Our target was small ribosomal subunit protein bS20: MANIKSQIKRIRTNERRRLRNQSVKSSLRTAIRGFREAVDAGDKDKASELLHATSRKLDKAASKGVIHPNQAANKKSALALALNKL

We started from this antibody Fv: VH: QVQLQQSGPRLVRPSQTLSLTCAISGDSINKIWIFWSWIRQSPSRGLEWLGRTDVYKPPHNDYAVSVKSRITVNPDTSRNQFTLQLNSVTPEDTALYYCARAELPKGSLFSEVFDYWGQGTLVTVSS VL: QSALTQPASVSGSPGQSITISCTGTSSDARYDFEVNWYQQHPDKAPKVLLYEDSKRPSGVSSRFSGSKSGNTASLTISGLQAEDQADYHCSSYGGSELIVFGGGTKLTVL

Predicted complex (target, then binder):
Amino acid sequence: MANIKSQIKRIRTNERRRLRNQSVKSSLRTAIRGFREAVDAGDKDKASELLHATSRKLDKAASKGVIHPNQAANKKSALALALNKL
Amino acid sequence: QVQLQQSGPRLVRPSQTLSLTCAISGDSINKIWIFWSWIRQSPSRGLEWLGRTDVYKPPHNDYAVSVKSRITVNPDTSRNQFTLQLNSVTPEDTALYYCARAELPKGSLFSEVFDYWGQGTLVTVSS
Amino acid sequence: QSALTQPASVSGSPGQSITISCTGTSSDARYDFEVNWYQQHPDKAPKVLLYEDSKRPSGVSSRFSGSKSGNTASLTISGLQAEDQADYHCSSYGGSELIVFGGGTKLTVL
């Protein structure tokens, strides 16, 4: 009986974390897409603005344990390099 | 169509530098959402990502921890190619070496896709 | 010591469905990850089958599908055919590495 209750709690906790992670990842994907579109359009001012906003979202996702801190750092670097090519 | 053509020596002596070239046709190396990568394959280690470059000046490189101290990947935009240099090789570096294009799908977080590969170069490190 | 573990081999008969697993280590399982799958026939370079866990590039048969549960990604091949006999590799972000590959799975079609 205690084993069954523990398993149910673990499933519910994992589902809530999964849904939160999906929401955070969806927000990140939208931000990255917006940045890439600004870069592809050659709009350096908009891309720079979106880089800062996206970088904050990446750092926040890492602090929440949604992505690894190294993933956040590597993605920020890649986006910054793409902006500098403009 | 995009094609990656590899060239370079197939036999390298221990302690020497392994050097390979990947020439690109049907696409320009000078693209901002594309990374140019080297991957090797051996029976004991399977597929192993080694490193990548972009086309900035100076280029930005990322290298696998296992080879970071010995590897250099350089773009050559004027020749539409990029190179691998792996210093101080040992027999453990014997492998089939591939160059590959890594494309990041729009909106993807971390899902870099190796969508075009070179033909492979079997490099033997032996006395 | 790949961060991604695959079975060394899998076998099946024509027409069957088979599944190949790709499991991250416990430290990598703390973070959500995306898995790509590659097919490699003998003496050929790998070819991408799936990306972002389950998305198929143009030209890849719908017999190939992907799923993920916890820290395990799965490639399922339905309606197994002789030409599916190949090596299959998964890849993902590896924590300290930008890109890691699984050890590979040899599929034999009996």
């Amino acid at each position: 009986m205690a084993n069954i209750k523990s398993q149910i709690k673990r499933i519910r906790t994992n589902e809530r974390r999964r849904l939160r992670n999906q929401s955070v990842k969806s927000s990140l994907r939208t931000a990255i897409r917006g940045f890439r579109e600004a870069v592809d359009a050659g709009d350096k001012d908009k891309a720079s603005e979106l880089l800062h906003a996206t970088s904050r979202k990446l750092d926040k996702a890492a602090s929440k344990g949604v992505i690894h801190p190294n993933q956040a750092a590597n993605k920020k670097s890649a986006l910054a390099l793409a902006l500098n090519k403009l | 169509q995009v094609q990656l053509q590899q060239s370079g020596p197939r036999l390298v002596r221990p302690s020497q530098t392994l050097s390979l070239t990947c020439a690109i046709s049907g696409d320009s190396i000078n693209k901002i959402w594309i990374f140019w990568s080297w991957i090797r394959q051996s029976p004991s280690r399977g597929l192993e990502w080694l490193g990548r470059t972009d086309v900035y000046k100076p280029p930005h490189n990322d290298y696998a921890v296992s080879v970071k101290s010995r590897i250099t990947v350089n773009p050559d935009t004027s020749r539409n190619q990029f190179t691998l240099q792996l210093n101080s090789v040992t027999p453990e570096d014997t492998a089939l070496y591939y160059c590959a294009r890594a494309e990041l799908p729009k909106g993807s977080l971390f899902s870099e896709v190796f969508d075009y590969w070179g033909q492979g170069t079997l490099v033997t490190v032996s006395s | 010591q790949s961060a991604l573990t695959q079975p060394a081999s899998v076998s099946g008969s024509p027409g069957q469905s088979i599944t190949i697993s790709c499991t991250g280590t416990s430290s990598d399982a703390r973070y959500d990850f995306e898995v790509n799958w590659y097919q490699q026939h003998p003496d050929k370079a790998p070819k991408v089958l799936l990306y972002e866990d389950s998305k198929r590039p143009s030209g890849v048969s719908s017999r190939f599908s992907g799923s993920k549960s916890g820290n395990t990604a799965s490639l399922t091949i339905s309606g197994l055919q002789a030409e599916d006999q190949a090596d299959y590799h998964c890849s993902s972000y590896g924590g300290s590495e930008l890109i890691v590959f699984g050890g590979g799975t040899k599929l034999t079609v009996l």

Every structure and every effect on binding here was predicted by computer, not measured.

## Step 1: Heavy CDR1

With H:I32R, predicted binding improved. (H: and L: mark the antibody's heavy and light chains, each numbered sequentially; target residues have no prefix.) The isoleucine had rested against Lys85, whereas the arginine lay against Val39 and formed a salt bridge with Asp40. Lys85 gained a salt bridge with H:Asp54 and backbone hydrogen bonds involving H:Tyr56 and H:Pro58, which apparently outweighed some lost packing on Phe35 and Leu81. This variant became the current lead.

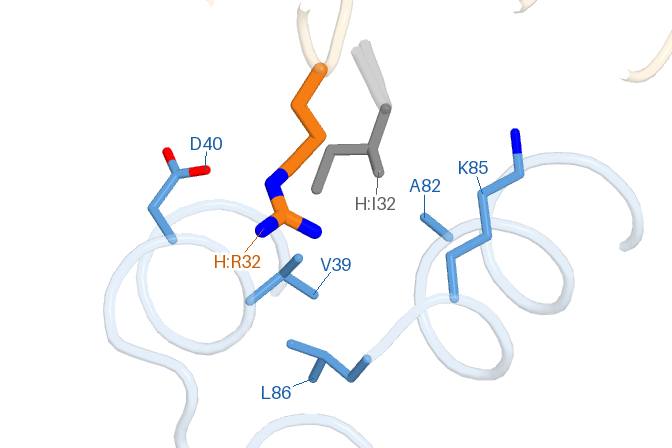
Here is H:I32R near Val39, Asp40 and Lys85, with the old side chain gray, the new one orange and target residues blue. Each close-up shows one of several predicted models, with close polar atoms joined by dashes; the description keeps to bonds found in a majority of the models.

## Step 2: Heavy CDR3 and light CDR1

H:L104W with L:F33Y was a predicted gain for binding, and both edits joined the current lead. The leucine had made a backbone hydrogen bond to Arg36. The broader tryptophan settled against Lys75 and Ala78, while H:Glu103 paired with Arg36. L:Tyr33, like the phenylalanine before it, only grazed the target. You might suspect the tryptophan, but neither edit was tested alone.

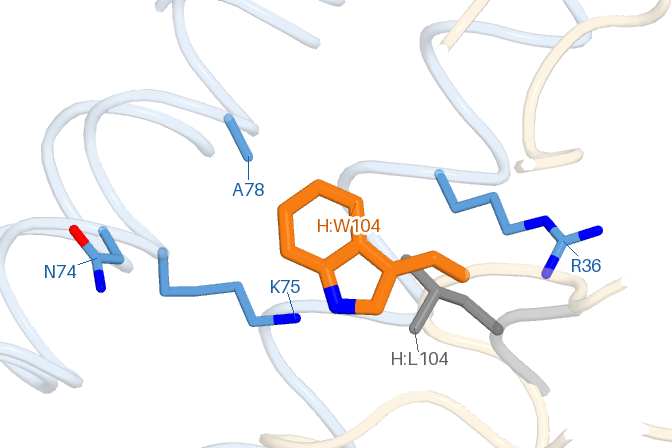
This is H:L104W with Arg36, Lys75 and Ala78.

## Step 3: Light CDR1

When L:Y31L went into the current lead, computed affinity fell sharply. The tyrosine had covered Gly65, Ile67, His68 and Pro69, and leucine found no lasting contact. Next door, L:Asp32 lost Asn21 and its backbone hydrogen bond with Val66. The flat ring probably helped seat this whole antibody loop.

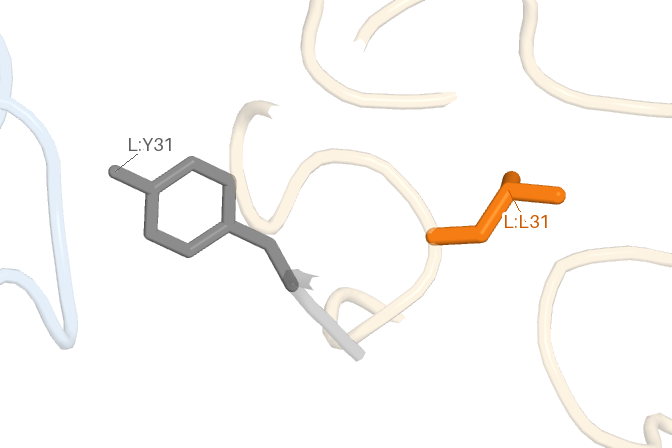
L:Y31L is shown with the old binder laid onto the new pose and no target residue close enough to draw.

## Step 4: Both CDR1 loops

For H:W33K with L:D32Q, the modelled consequence for complex formation was a large loss. The tryptophan had packed against Arg36, Val39 and Ala82 and hydrogen-bonded to Asp40, while the aspartate had formed a salt bridge with Lys25. Losing either the ring or the negative charge could have mattered, but the variant could not be placed reliably, so we had no new contacts to read.

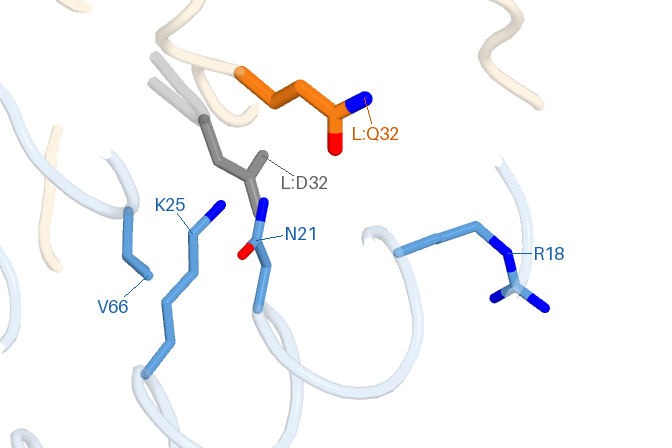
Here is L:D32Q with Asn21, Lys25 and Val66.

## Step 5: Light CDR1

With L:R30Q applied, the hold on the target was expected to weaken. Both side chains merely brushed Gly65. Farther away, H:Pro105 lost its packing against the target's Ile32, and L:Tyr93 gained a hydrogen bond to Asn74. These contacts offered no clear explanation.

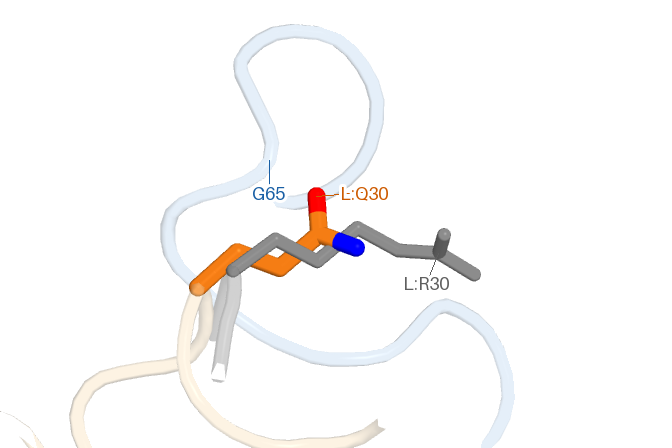
This view shows L:R30Q beside Gly65.

## Step 6: Heavy CDR1 and light CDR3

For the variant carrying H:W33Y and L:G95I, predicted binding deteriorated badly. Tyrosine kept the hydrogen bond to Asp40 but gave up Val39 and Ala82, and the salt bridge between H:Glu103 and Arg36 disappeared. The isoleucine added packing on His68 and a backbone hydrogen bond to Asn70. The smaller ring may have covered the nonpolar patch poorly, though replacing the glycine could also have hurt.

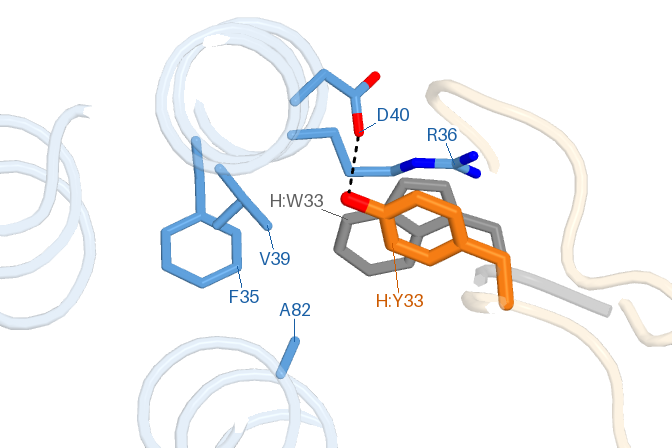
Here is H:W33Y among Arg36, Val39, Asp40 and Ala82.

## Step 7: Heavy CDR1

H:F35Y was a computed gain for binding and entered the current lead. The phenylalanine had made no consistent contact, and the tyrosine only skimmed Ala78. Perhaps the added hydroxyl helped settle the surrounding loops, but the contacts alone did not account for the gain.

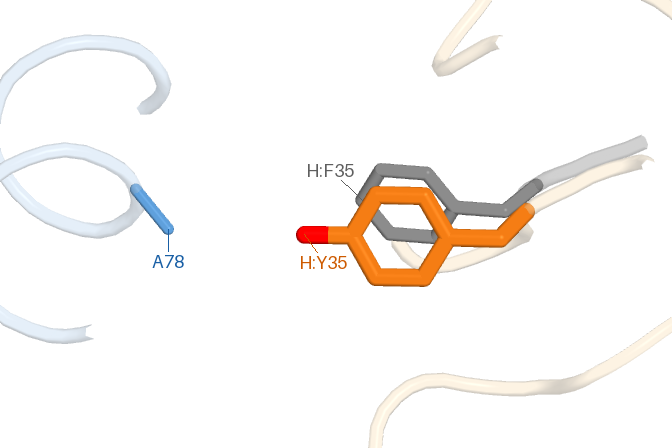
This is H:F35Y near Ala78.

## Step 8: Light CDR1

Once L:E34K was in the binder, predicted affinity dropped steeply. The glutamate had formed salt bridges with Lys25 and Arg29. No trustworthy arrangement emerged for the variant, but repulsion was the likely cause, since the edit put a positive charge where those basic residues had met a negative one.

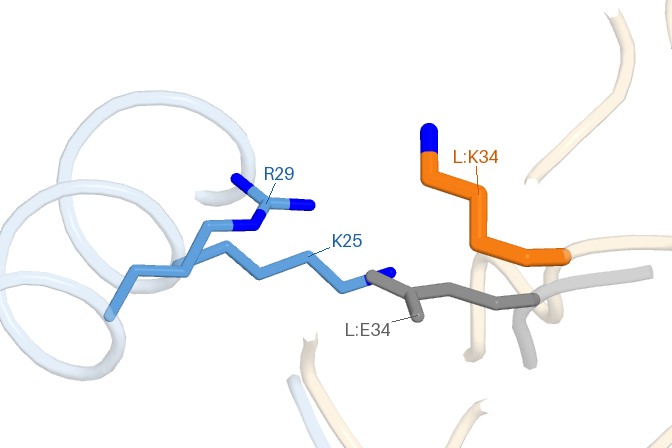
You see L:E34K with Lys25 and Arg29.

## Step 9: Heavy CDR1 and light CDR3

H:W33D with L:G95Q meant a large predicted loss in complex formation, and the binder's placement was again uncertain. Aspartate would lack the tryptophan's surface for Val39 and Ala82 and might repel Asp40. The glycine had hardly touched Asn70, but we could not separate the two edits' effects.

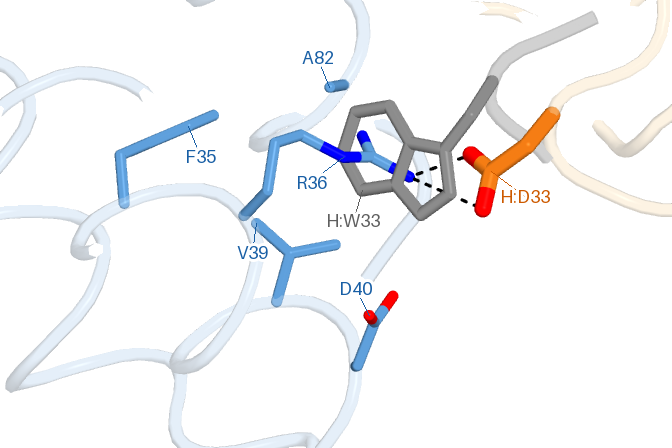
Here is H:W33D with Arg36, Val39, Asp40 and Ala82.

## Step 10: Heavy CDR2

With H:H60V applied, binding was expected to stay about the same. Histidine had leaned on Leu81, while the shorter valine barely reached Leu81 and Lys85. That suggested this packing contributed little. The current lead kept its histidine.

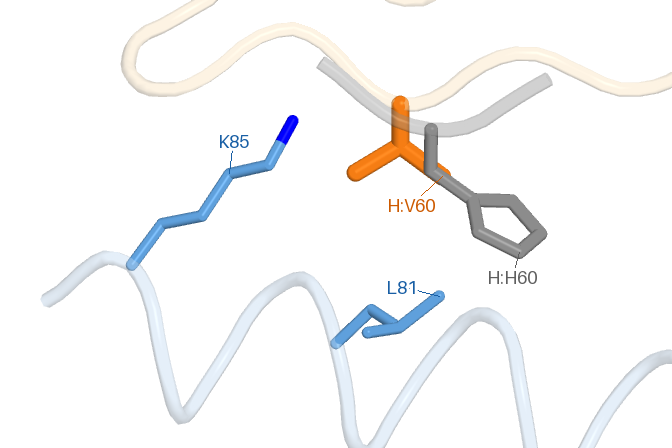
This shows H:H60V beside Leu81 and Lys85.

## Step 11: Heavy CDR1

For the H:R32I variant, modelled binding deteriorated. By now the arginine was packing on Val39 without its salt bridge to Asp40. The restored isoleucine returned to Lys85, and that lysine's bonds with H:Asp54, H:Tyr56 and H:Pro58 vanished. This mirrored step 1, suggesting that arginine helped largely by leaving Lys85 free for polar partners.

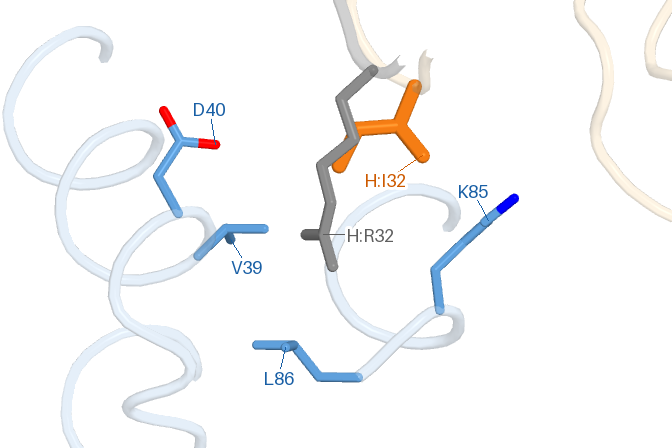
Here is H:R32I with Val39, Asp40 and Lys85.

## Step 12: Heavy CDR3 and light CDR1

H:L109Y with L:D28E was a predicted loss for binding. The leucine had nestled against the target's Leu28 and Ile32, with a backbone hydrogen bond to Lys75. Tyrosine packed against Ile32, Leu58, Ile67 and Lys75, but lost Leu28 and that bond. The glutamate just grazed His68, where aspartate had made no steady contact. A poorer fit for the ring was plausible, though not isolated.

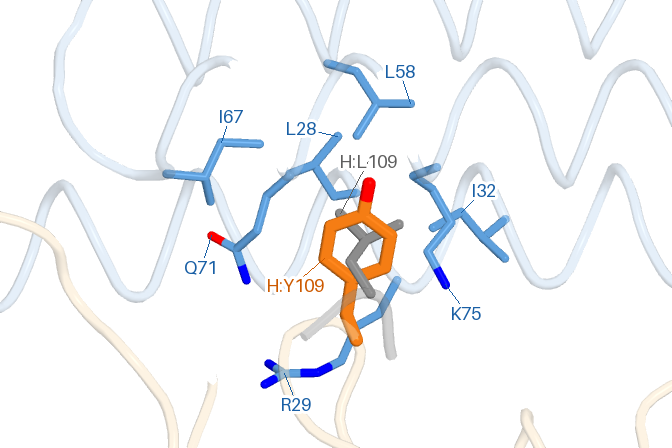
This is H:L109Y among the target's Leu28, Ile32, Leu58, Ile67 and Lys75.

## Step 13: Heavy CDR2

When H:P58E went in, computed affinity roughly held. The backbone hydrogen bond to Lys85 survived, as a main-chain bond often can when the side chain changes. Proline's packing was lost, but H:Lys57 gained packing and a hydrogen bond with Lys85, perhaps compensating. The edit was not carried forward.

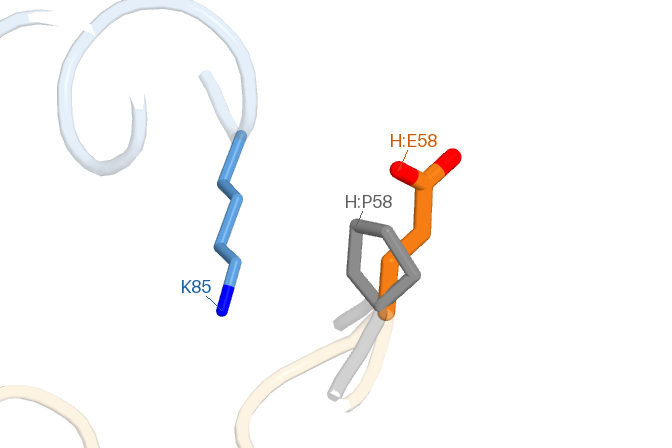
You see H:P58E next to Lys85.

## Step 14: Light CDR3

For L:G95Y, the predicted effect on complex formation was a loss. Glycine had only brushed Asn70. Tyrosine made a backbone hydrogen bond there and pressed against His68, but L:Tyr93 lost its own contact with His68. Every variant replacing this glycine had fared worse, so its small size or flexibility may have mattered more than added contacts.

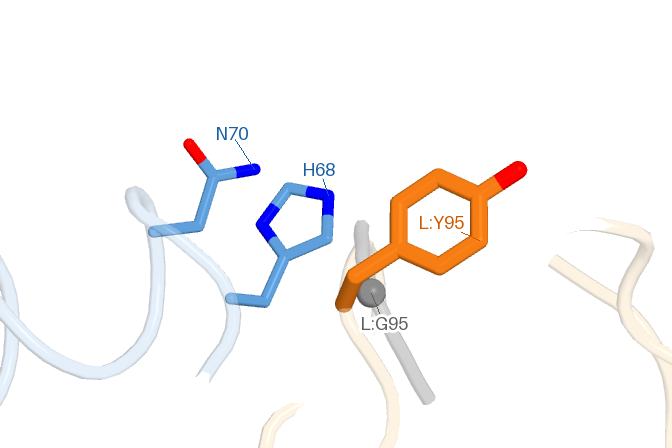
Here is L:G95Y with His68 and Asn70.

## Step 15: Heavy CDR2 and light CDR1

With H:P58E and L:Y31L applied together, binding was expected to weaken greatly. The glutamate again kept the backbone bond to Lys85. The leucine again lost the patch from Gly65 to Pro69, and L:Asp32 lost contacts with Asn21, Lys25 and Val66. Given how each edit had behaved alone, L:Y31L was the likely cause.

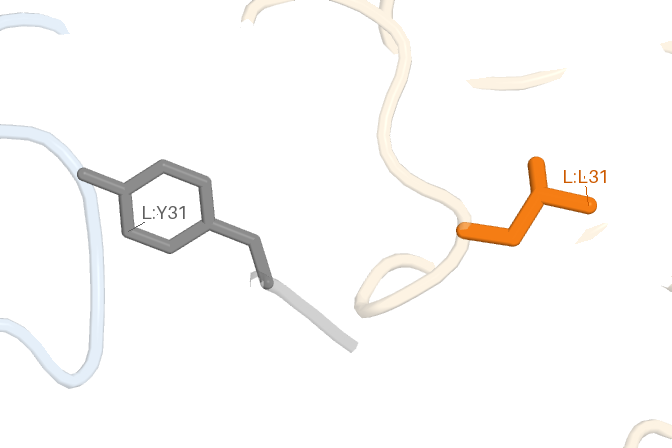
L:Y31L appears with the old binder superimposed on the new pose and no target residue near enough to show.

## Step 16: Heavy CDR3 and light CDR1

For H:F110Y combined with L:Y31R, predicted binding deteriorated severely. H:Tyr110 kept the phenylalanine's packing on Lys25, Ile67 and Gln71 and added a backbone hydrogen bond to Gln71. L:Arg31 touched His68 and bonded to the Ile67 backbone but abandoned Gly65 and Pro69, while L:Asp32 lost some contact with Lys25. That pointed again to the missing L:Tyr31 ring, although neither edit was tried separately.

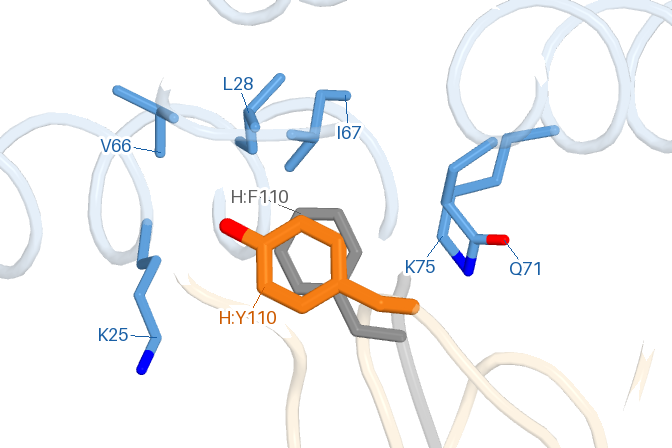
This shows H:F110Y with Lys25, Ile67 and Gln71.

## Step 17: Heavy CDR2

When H:K57W was introduced, modelled affinity fell. The lysine had scarcely reached Lys85, whereas tryptophan lay across Leu81, Ala82 and Lys85 and made a backbone hydrogen bond to Lys85. Elsewhere, L:Tyr93 lost His68. The richer local contacts did not explain the decline.

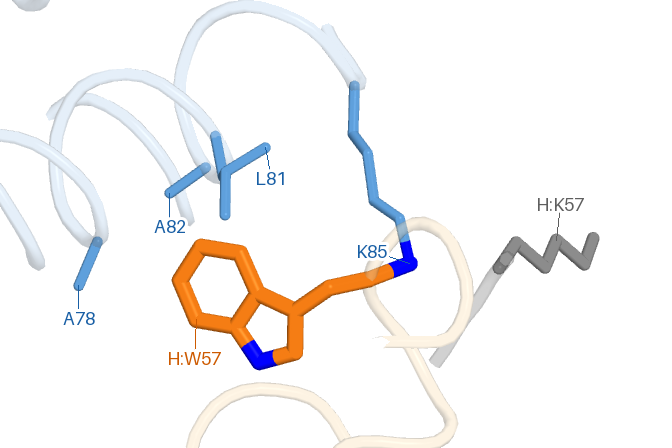
Here is H:K57W near Leu81, Ala82 and Lys85, with the old binder laid onto the new pose.

## What the predictions favored

The best design overall came from step 7, carrying H:I32R, H:F35Y, H:L104W and L:F33Y, and it was predicted to bind far better than the start.

Its sequence was: VH: QVQLQQSGPRLVRPSQTLSLTCAISGDSINKRWIYWSWIRQSPSRGLEWLGRTDVYKPPHNDYAVSVKSRITVNPDTSRNQFTLQLNSVTPEDTALYYCARAEWPKGSLFSEVFDYWGQGTLVTVSS VL: QSALTQPASVSGSPGQSITISCTGTSSDARYDYEVNWYQQHPDKAPKVLLYEDSKRPSGVSSRFSGSKSGNTASLTISGLQAEDQADYHCSSYGGSELIVFGGGTKLTVL

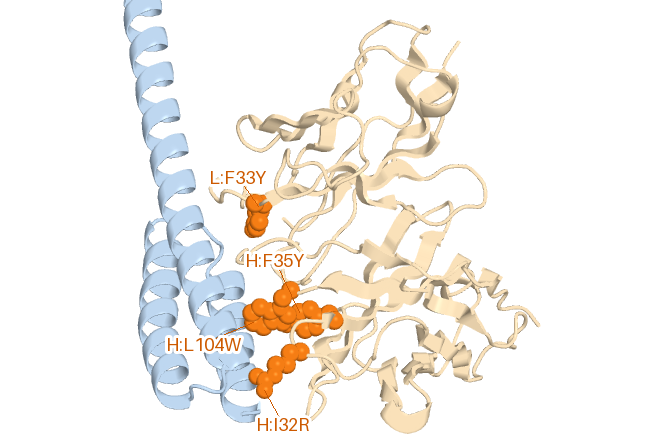
This is the whole final complex, with the target pale blue, the binder pale orange and side chains that differ from the start as orange spheres.

So what did this target want? The predictions favored two aromatic anchors: L:Tyr31 across the stretch from Gly65 to Pro69, and H:Trp33 against Arg36, Val39 and Ala82, though the latter was only ever changed in paired edits. Heavy CDR3 supplied further nonpolar packing, with H:Trp104 on Ala78 and Leu79, H:Leu109 on Leu28 and Ile32, and H:Phe110 on Ile67.

They also favored acidic partners for the target's basic residues: L:Asp32 and L:Glu34 for Lys25, L:Glu34 and L:Glu52 for Arg29, H:Glu103 for Arg36, and H:Asp54 for Lys85, a pairing that came and went with H:Arg32. H:Tyr35 and L:Arg30 were preferred for less obvious reasons, while H:Pro58 and H:His60 each tolerated the replacement tried.

The things to avoid, by these predictions, were giving up either anchor's ring, reversing the charge of L:Glu34, and putting bulky rings in place of L:Gly95 or H:Lys57, where extra contact came with weaker computed binding.